Reshaping an antibody against a ClpX-type ZB domain

A tryptophan sits in a loop of the target, at a site it shares with a few aliphatic side chains and many charged ones. The target is a ClpX-type ZB domain-containing protein from Victivallales, and the sequence may cover just one domain.

Target: MEKRICEACHTATEDTFLTVGERENVCLECATKMANEAKAENRELEITDENGDAWFLCTWCEELFPESELRKEADLGHLCDRCIAAIHSRGERLSLEY

Starting antibody Fv: VH: EVQLVESGGGLVQPDGSLRLSCAVSGYTYNRFLYFNWIRQAPGKGLEWVASVNLEGDTNYNPSVKGRITISRDDSKNTFYLQMNSLRAEDTAVYYCARLDRLGLKGSFDVWGQGTLVTVSS VL: DIQLTQSPSSLSASVGDRVTITCRASQSILLGWRNFLNWYQQKPGKAPKLLIYAASRLQSGVPSRFSGSGSGTDFTLTISSLQPEDFATYYCQQNLDYPLTFGQGTKVEIK

In silico complex, binder last:
């Protein structure tokens, strides 16, 4: 496994690297911070991986996932599988898109 | 511009019953919004009592042990707290409050002014 | 059930002081990157007012001298320079699991 240097925090990691807006080679932790900062400021922020696939925050836990690992809820937006399970276990109903 | 207004408080005898109302105005439908009753005994802290969402799903604090029922009138922006078998420890100011349970804040962001319930013989 | 314990229960401070209030949860209230902890201010005879949500996010209209920090089980509310209008009781509250719970409160009094 190869470590790469994050252009945002300058830390070496084996984790996923993303393009955040126009800023390339951003580690997952920094990309997650940037995504949450943009959400808090109500700003649009495009996040893609090296394949060009889009990544989004899970609305509830605020962790980043590729779109393929998210389900869309009619009112909440993108949710990850862990949050869907946790919400269901708490008796809440979701309207998930397939 | 969202407003919550409580009513129905007053003096009641032990083992009596009382129904509180919360009128909601200025709000748009969101099924993950919960309307809650939160109470505060004199000189004490806040205690969550019950919640109901716009689809009628309810949750209760175990401390009220089936003596309390929260409900909503589907045709009106009003929800209720029915309290039965009242005890001295139920004496409190009762607030209604809005919670965006699964939303961005996940917090009680709008509160009413409170209504006092006094249980005494 | 998730219990929240605040410290101290009360404190006396002067205008201009830095005030720190802590809240400890009996189990973690972090899920993913989100902490399900809120802070409220309550003045005598008034309803509580939301100050901080998601542990560290400032509610609209709340002065920037208020800040929140911490994660998992240990959280802090800080008032960087206490003002006369800040003498009140402060509550932490969790929104992860039912029953929803509050800390016992911290009363901040003028010295």
């Amino acid at each position: 496994m190869e470590k790469r240097i994050c252009e945002a925090c300058h830390t070496a990691t084996e984790d996923t690297f993303l393009t955040v807006g126009e800023r390339e080679n951003v580690c997952l932790e920094c990309a997650t911070k940037m995504a949450n900062e943009a959400k808090a400021e109500n700003r649009e922020l495009e996040i893609t991986d090296e394949n060009g696939d889009a990544w989004f925050l899970c609305t509830w836990c605020e962790e980043l996932f590729p779109e393929s690992e998210l389900r869309k809820e009619a009112d909440l937006g993108h949710l990850c599988d862990r949050c869907i399970a946790a919400i269901h276990s708490r008796g809440e109903r979701l309207s998930l898109e397939y | 511009e969202v407003q919550l207004v409580e009513s129905g408080g007053g003096l009641v005898q032990p083992d009596g019953s009382l129904r509180l109302s919360c009128a909601v105005s200025g709000y748009t439908y969101n099924r993950f919004l919960y309307f809650n009753w939160i109470r505060q005994a004199p000189g004490k802290g806040l205690e969550w009592v019950a919640s109901v969402n716009l689809e009628g799903d309810t949750n209760y604090n175990p401390s009220v042990k089936g003596r309390i029922t929260i409900s909503r009138d589907d045709s009106k922006n009003t929800f209720y707290l029915q309290m039965n078998s009242l005890r001295a420890e139920d004496t409190a100011v009762y607030y209604c409050a809005r919670l965006d349970r699964l939303g961005l804040k996940g917090s009680f962001d709008v509160w009413g002014q409170g209504t006092l319930v006094t249980v005494s013989s | 059930d998730i219990q929240l314990t605040q410290s101290p229960s009360s404190l006396s401070a002067s205008v201009g002081d830095r005030v720190t209030i802590t809240c400890r949860a009996s189990q973690s209230i972090l899920l993913g990157w989100r902490n399900f902890l809120n802070w409220y201010q309550q003045k005598p005879g008034k309803a509580p007012k939301l100050l901080i949500y998601a542990a560290s996010r400032l509610q609209s209209g709340v002065p920037s001298r208020f800040s929140g920090s911490g994660s998992g089980t240990d959280f802090t509310l800080t008032i960087s320079s206490l003002q006369p209008e800040d003498f009140a009781t402060y509550y932490c509250q969790q929104n992860l699991d039912y029953p929803l719970t509050f800390g016992q409160g911290t009363k901040v009094e003028i010295k």

Every structure and outcome here came from computer prediction, with nothing measured at the bench. Numbering runs sequentially along each chain. Antibody residues are marked heavy or light, and all others belong to the target. Each variant was compared with the template, the best design up to that point. Swaps came in pairs, so neither alone can be assigned the outcome.

The first variant was heavy R31->K / light L31->P. The CDR-H1 arginine formed salt bridges with E73 and D75 and a hydrogen bond with S95, while the CDR-L1 leucine lay against W60, R82 and C83. The pair was predicted to be very harmful, and no reliable pose emerged. Lysine offers fewer hydrogen bonds, and proline may have distorted its loop.

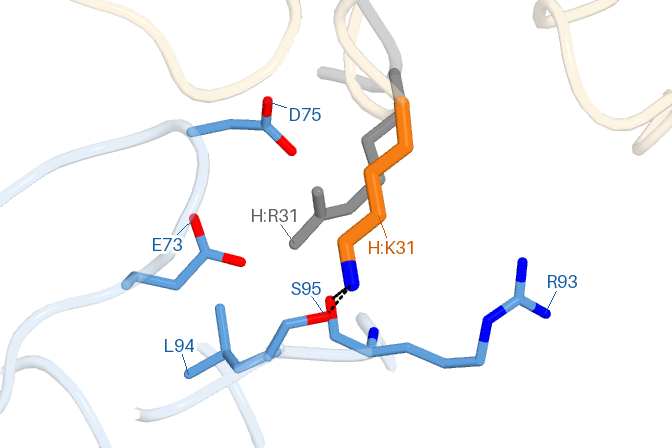
Heavy R31->K near target E73, D75 and S95, with the old side chain gray, the new one orange and target residues blue. Each close-up shows one of several predicted models, with close polar atoms joined by dashes; some don't hold up in repeat predictions, and the text doesn't count them.

Next came heavy F32->W / light F36->M. The heavy phenylalanine touched E73, D75, L76 and L94, and the light one touched W60. The prediction was harmful, again without a trustworthy pose. Tryptophan may have been too bulky, or methionine a poor substitute for a ring beside W60.

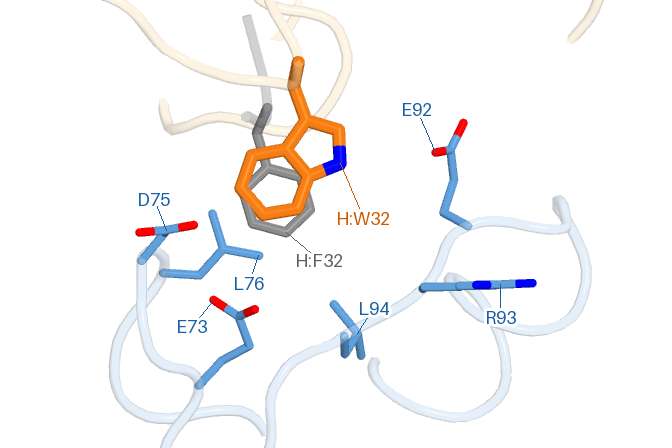
Heavy F32->W near target E73, D75, L76 and L94.

Heavy F32->L / light R34->Y changed the same heavy phenylalanine and a CDR-L1 arginine that rested on C61 and E62, bonding backbone to backbone with C61. This was predicted to be severely harmful. The pose was too uncertain to interpret, though removing a positive charge beside E62 could have contributed.

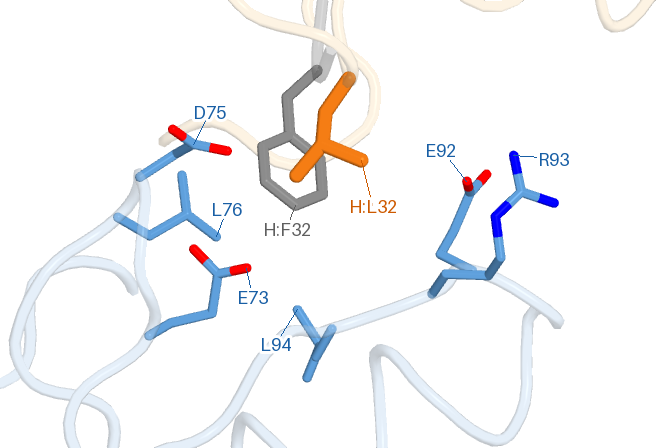
Heavy F32->L near target E73, D75, L76 and L94.

Heavy F32->R / light W33->R replaced two aromatics. The tryptophan had covered E29, T32, K33, E62 and E63, with a backbone bond to C61. Predicted to be helpful, this variant became the template. Heavy R32 formed salt bridges with E73 and D75, and light R33 formed one with E29 while keeping the backbone bond. Both rings had faced acidic patches, which probably suited arginine.

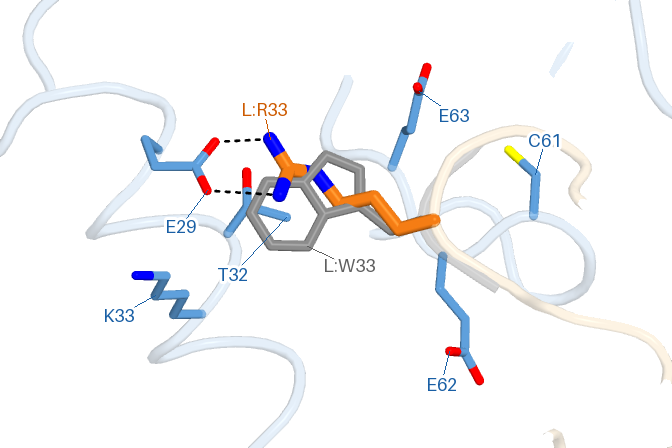
Light W33->R near target E29, T32, E62 and E63.

Heavy R32->Y / light G32->V altered that new heavy arginine and a CDR-L1 glycine that grazed C61, E63 and R82. The swaps were predicted to be harmful. Tyrosine hydrogen-bonded to E73 but could not form salt bridges. Valine settled on R82 and C83, apparently pushing light L31 off those residues and W60.

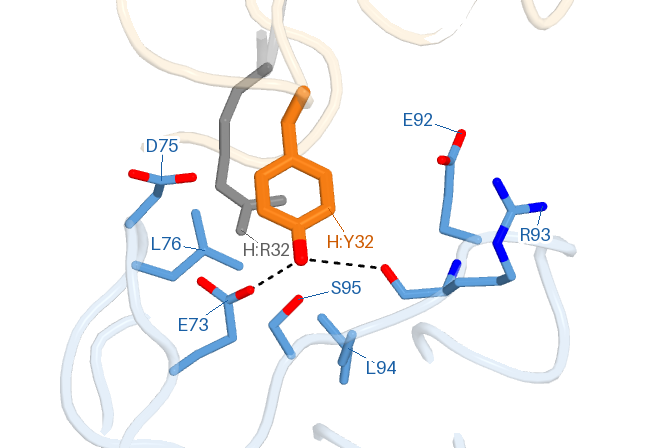
Heavy R32->Y near target E73, D75, L76 and R93.

In heavy Y34->R / heavy N59->Q, the tyrosine had hydrogen-bonded to E92, while the CDR-H2 asparagine had no lasting contact. The prediction was helpful, and both swaps entered the template. Arginine formed a salt bridge with E92, and the longer glutamine reached the backbone of R90. Charge pairing, extra reach or both may explain the gain.

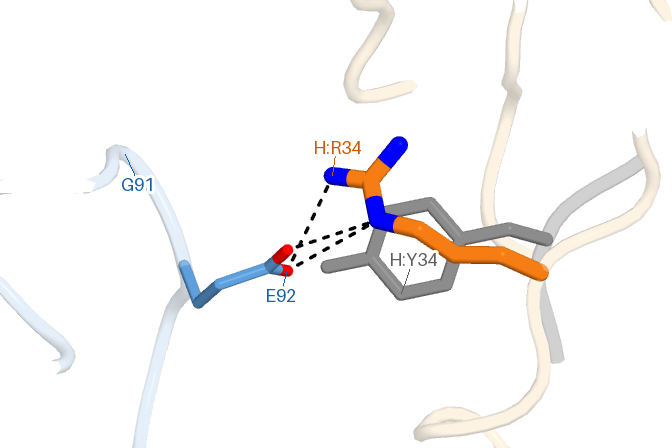
Heavy Y34->R beside target G91 and E92.

Heavy L104->R / light G32->R changed a CDR-H3 leucine that skimmed K39 and E62, along with the CDR-L1 glycine. These arginines were predicted to be harmful. The heavy one touched A40, while the light one came close to R82, and light R33 lost its backbone bond to C61. Charge repulsion and crowding were plausible causes.

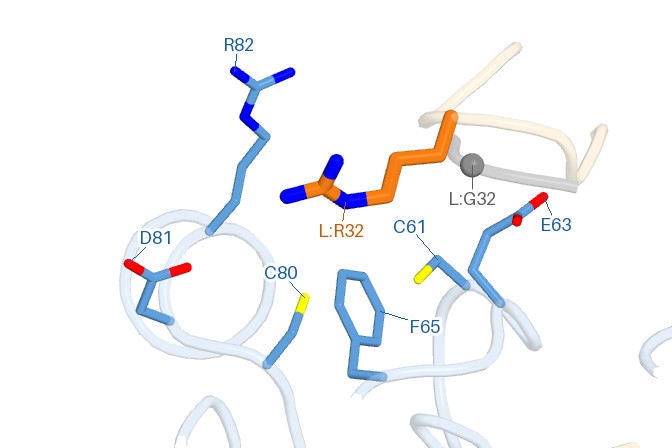
Light G32->R near target C61, E63, F65 and R82.

Heavy R32->F / heavy L102->M followed. In this template the arginine lay on D75 and L76, and the CDR-H3 leucine on W60, L76, I87 and E92. The pair was predicted to be harmless but no improvement, so the template stayed. Methionine kept all the leucine's partners, and phenylalanine touched E73, L76 and L94. Similar hydrophobic coverage probably sufficed.

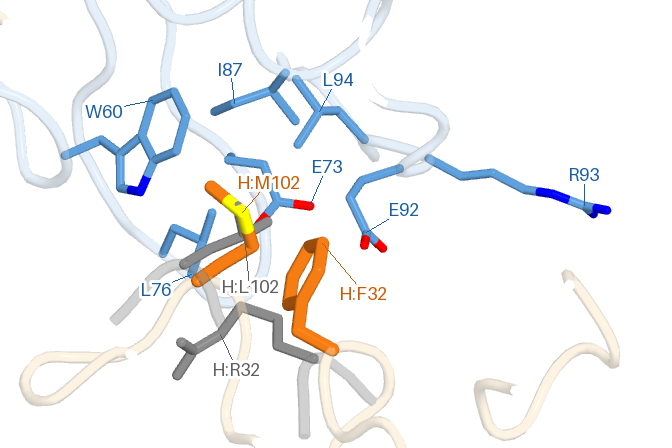
Heavy R32->F / heavy L102->M near target W60, E73, L76, I87 and L94.

Light L31->R / light Y98->H changed the leucine on W60, R82 and C83 and a CDR-L3 tyrosine hydrogen-bonded to E92. The predicted effect was strongly harmful. Arginine retained only W60, and histidine lost E92, merely brushing R90. A positive charge likely fitted poorly beside R82, and histidine may have been too short.

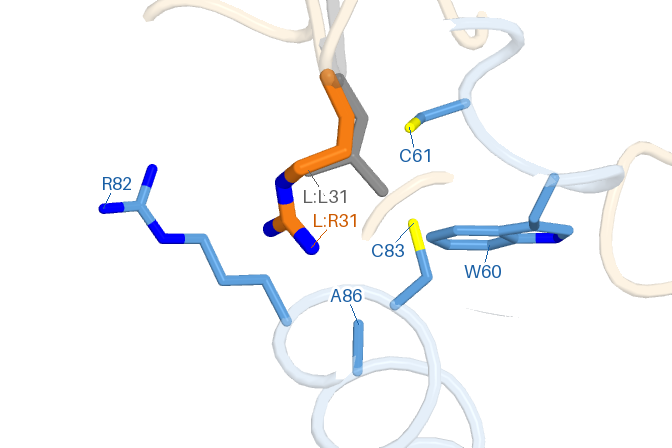
Light L31->R near target W60, R82 and C83.

Light R33->L / light R34->S removed neighbouring arginines, the first paired with E29, the second lying on C61 and E62, both bonded to the target's backbone. This was predicted to be harmful. Backbone bonds survived and serine hydrogen-bonded to E62, but the E29 salt bridge vanished. This acidic stretch seemed to prefer positive charge.

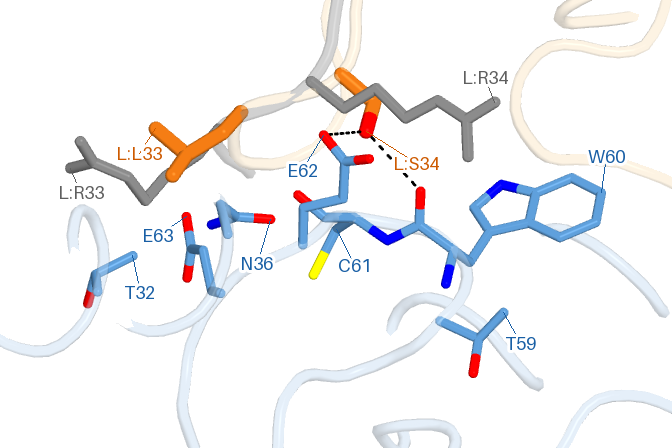
Light R33->L / light R34->S near target T32, C61, E62 and E63.

Heavy E55->D / light L31->F involved a CDR-H2 glutamate that by now hardly reached R93, and the leucine on W60, R82 and C83. The variant was predicted to be helpful and became the template. Aspartate stayed marginal, whereas phenylalanine kept the leucine's partners and added C61 and A86. The broader ring plausibly filled this patch better, even though heavy R31 and heavy Q59 lost polar contacts.

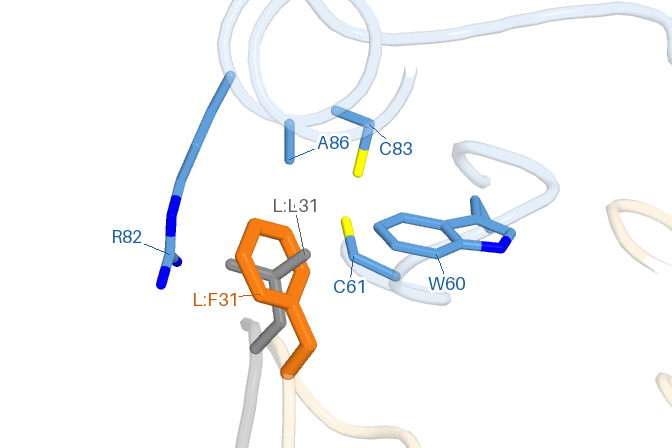
Light L31->F near target W60, C61, R82, C83 and A86.

In heavy N30->H / heavy R32->I, the asparagine had rested on D75. The arginine had touched D75 and L76, paired with E73 and bonded to the R93 backbone. The prediction was very harmful. Histidine scarcely met D75, and isoleucine kept only L76, probably lacking the reach to span this surface.

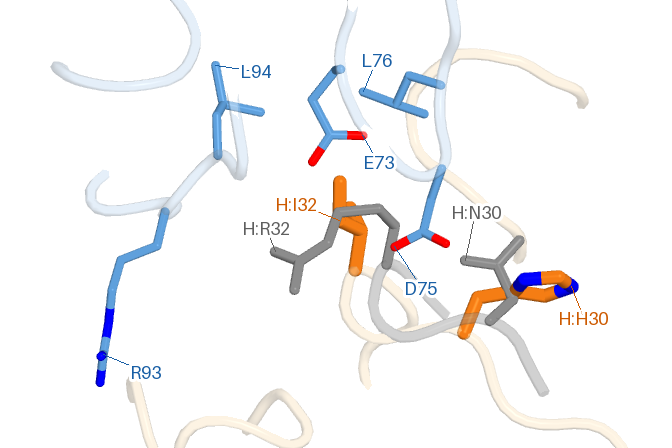
Heavy N30->H / heavy R32->I near target E73, D75, L76 and R93.

Light F31->M / light L96->G replaced the recently added ring and a CDR-L3 leucine that touched W60 and R90, its backbone bonded to R90. Together they were predicted to be highly harmful. Methionine lost W60 and A86, and glycine kept only a faint contact with R90. Both positions let go of W60, a likely source of the cost.

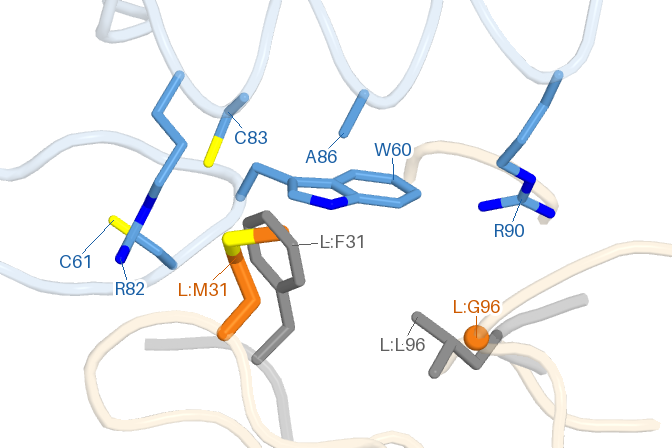
Light F31->M / light L96->G near target W60, A86 and R90.

Heavy R101->K / heavy G103->L changed a CDR-H3 arginine paired with E92 and a glycine just reaching L76. These swaps were predicted to be very harmful. Neither new residue held a steady contact, and heavy R32 slipped off L76. Lysine kept the charge without the salt bridge, and leucine may have disturbed the loop's shape.

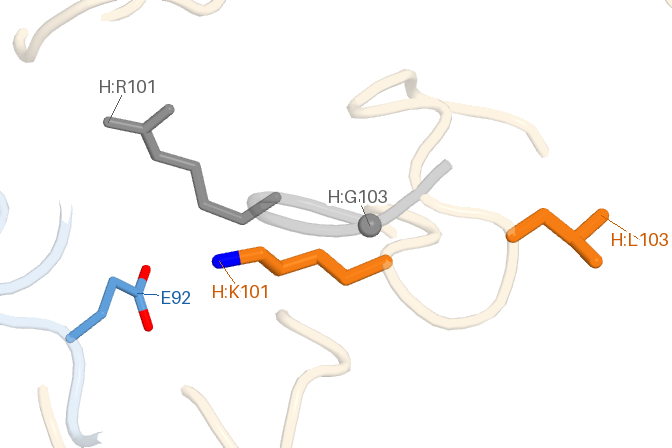
Heavy R101->K / heavy G103->L near target E92, with the old binder laid onto the new pose.

Light G32->K / light D97->Q altered the glycine near R82 and a CDR-L3 aspartate salt-bridged to R90. The predicted result was severely harmful, with no dependable pose. Glutamine removed the charge that complemented R90, and lysine may have crowded or repelled R82.

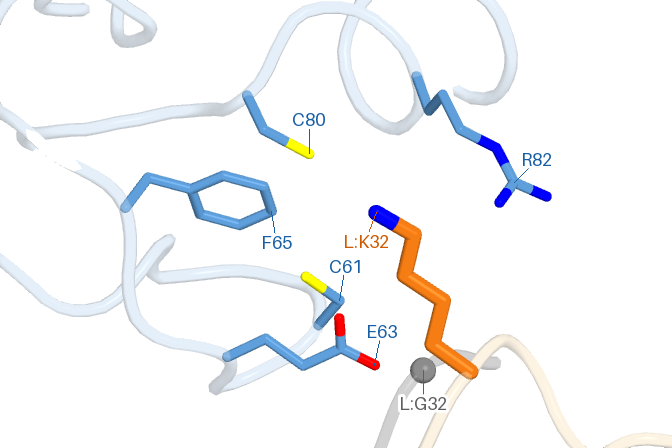
Light G32->K near target C61, E63 and R82.

Light F31->L / light R34->S changed the ring spanning W60 to A86 and the arginine that now touched E62 and bonded to the T59 backbone. The pair was predicted to be strongly harmful. Leucine gave up C61 and A86, while serine bonded to the W60 and C61 backbone but left E62. The smaller side chains probably covered too little.

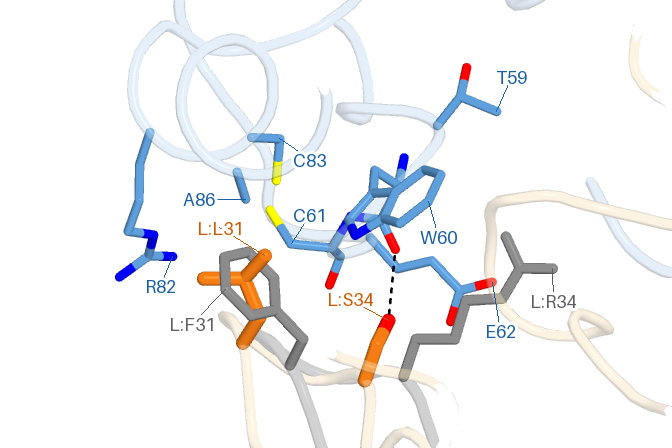
Light F31->L / light R34->S near target T59, W60, C61, E62 and A86.

The best design carried heavy F32->R / Y34->R / E55->D / N59->Q and light L31->F / W33->R. It had a confidently modelled interface and was predicted to be a large improvement on the start.

Final antibody Fv: VH: EVQLVESGGGLVQPDGSLRLSCAVSGYTYNRRLRFNWIRQAPGKGLEWVASVNLDGDTQYNPSVKGRITISRDDSKNTFYLQMNSLRAEDTAVYYCARLDRLGLKGSFDVWGQGTLVTVSS VL: DIQLTQSPSSLSASVGDRVTITCRASQSILFGRRNFLNWYQQKPGKAPKLLIYAASRLQSGVPSRFSGSGSGTDFTLTISSLQPEDFATYYCQQNLDYPLTFGQGTKVEIK

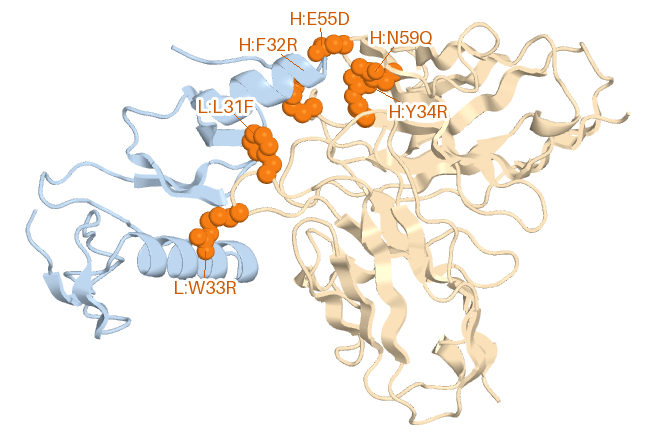
The final complex, with the target pale blue, the binder pale orange and side chains that differ from the start as orange spheres.

The predictions favor a binder that surrounds W60 with hydrophobic side chains: phenylalanine at light 31 and light 36, leucine at light 96, and leucine or methionine at heavy 102, which also reaches L76 and I87. Around this core they favor complementary charges. Arginines at light 33, light 34 and light 57 face E29 and E62, and those at heavy 34 and heavy 101 meet E92. Heavy 32 suits arginine against E73, though phenylalanine was tolerated in one pairing. Aspartates at light 97 and heavy 57 answer R90 and R93.

With the caution that no swap was tested alone, the predictions argue against placing positive charge beside R82, enlarging the glycines at light 32 and heavy 103, or shrinking the side chains on W60. They also discourage trading away the arginines at light 33 and light 34, or assuming that lysine can stand in for arginine.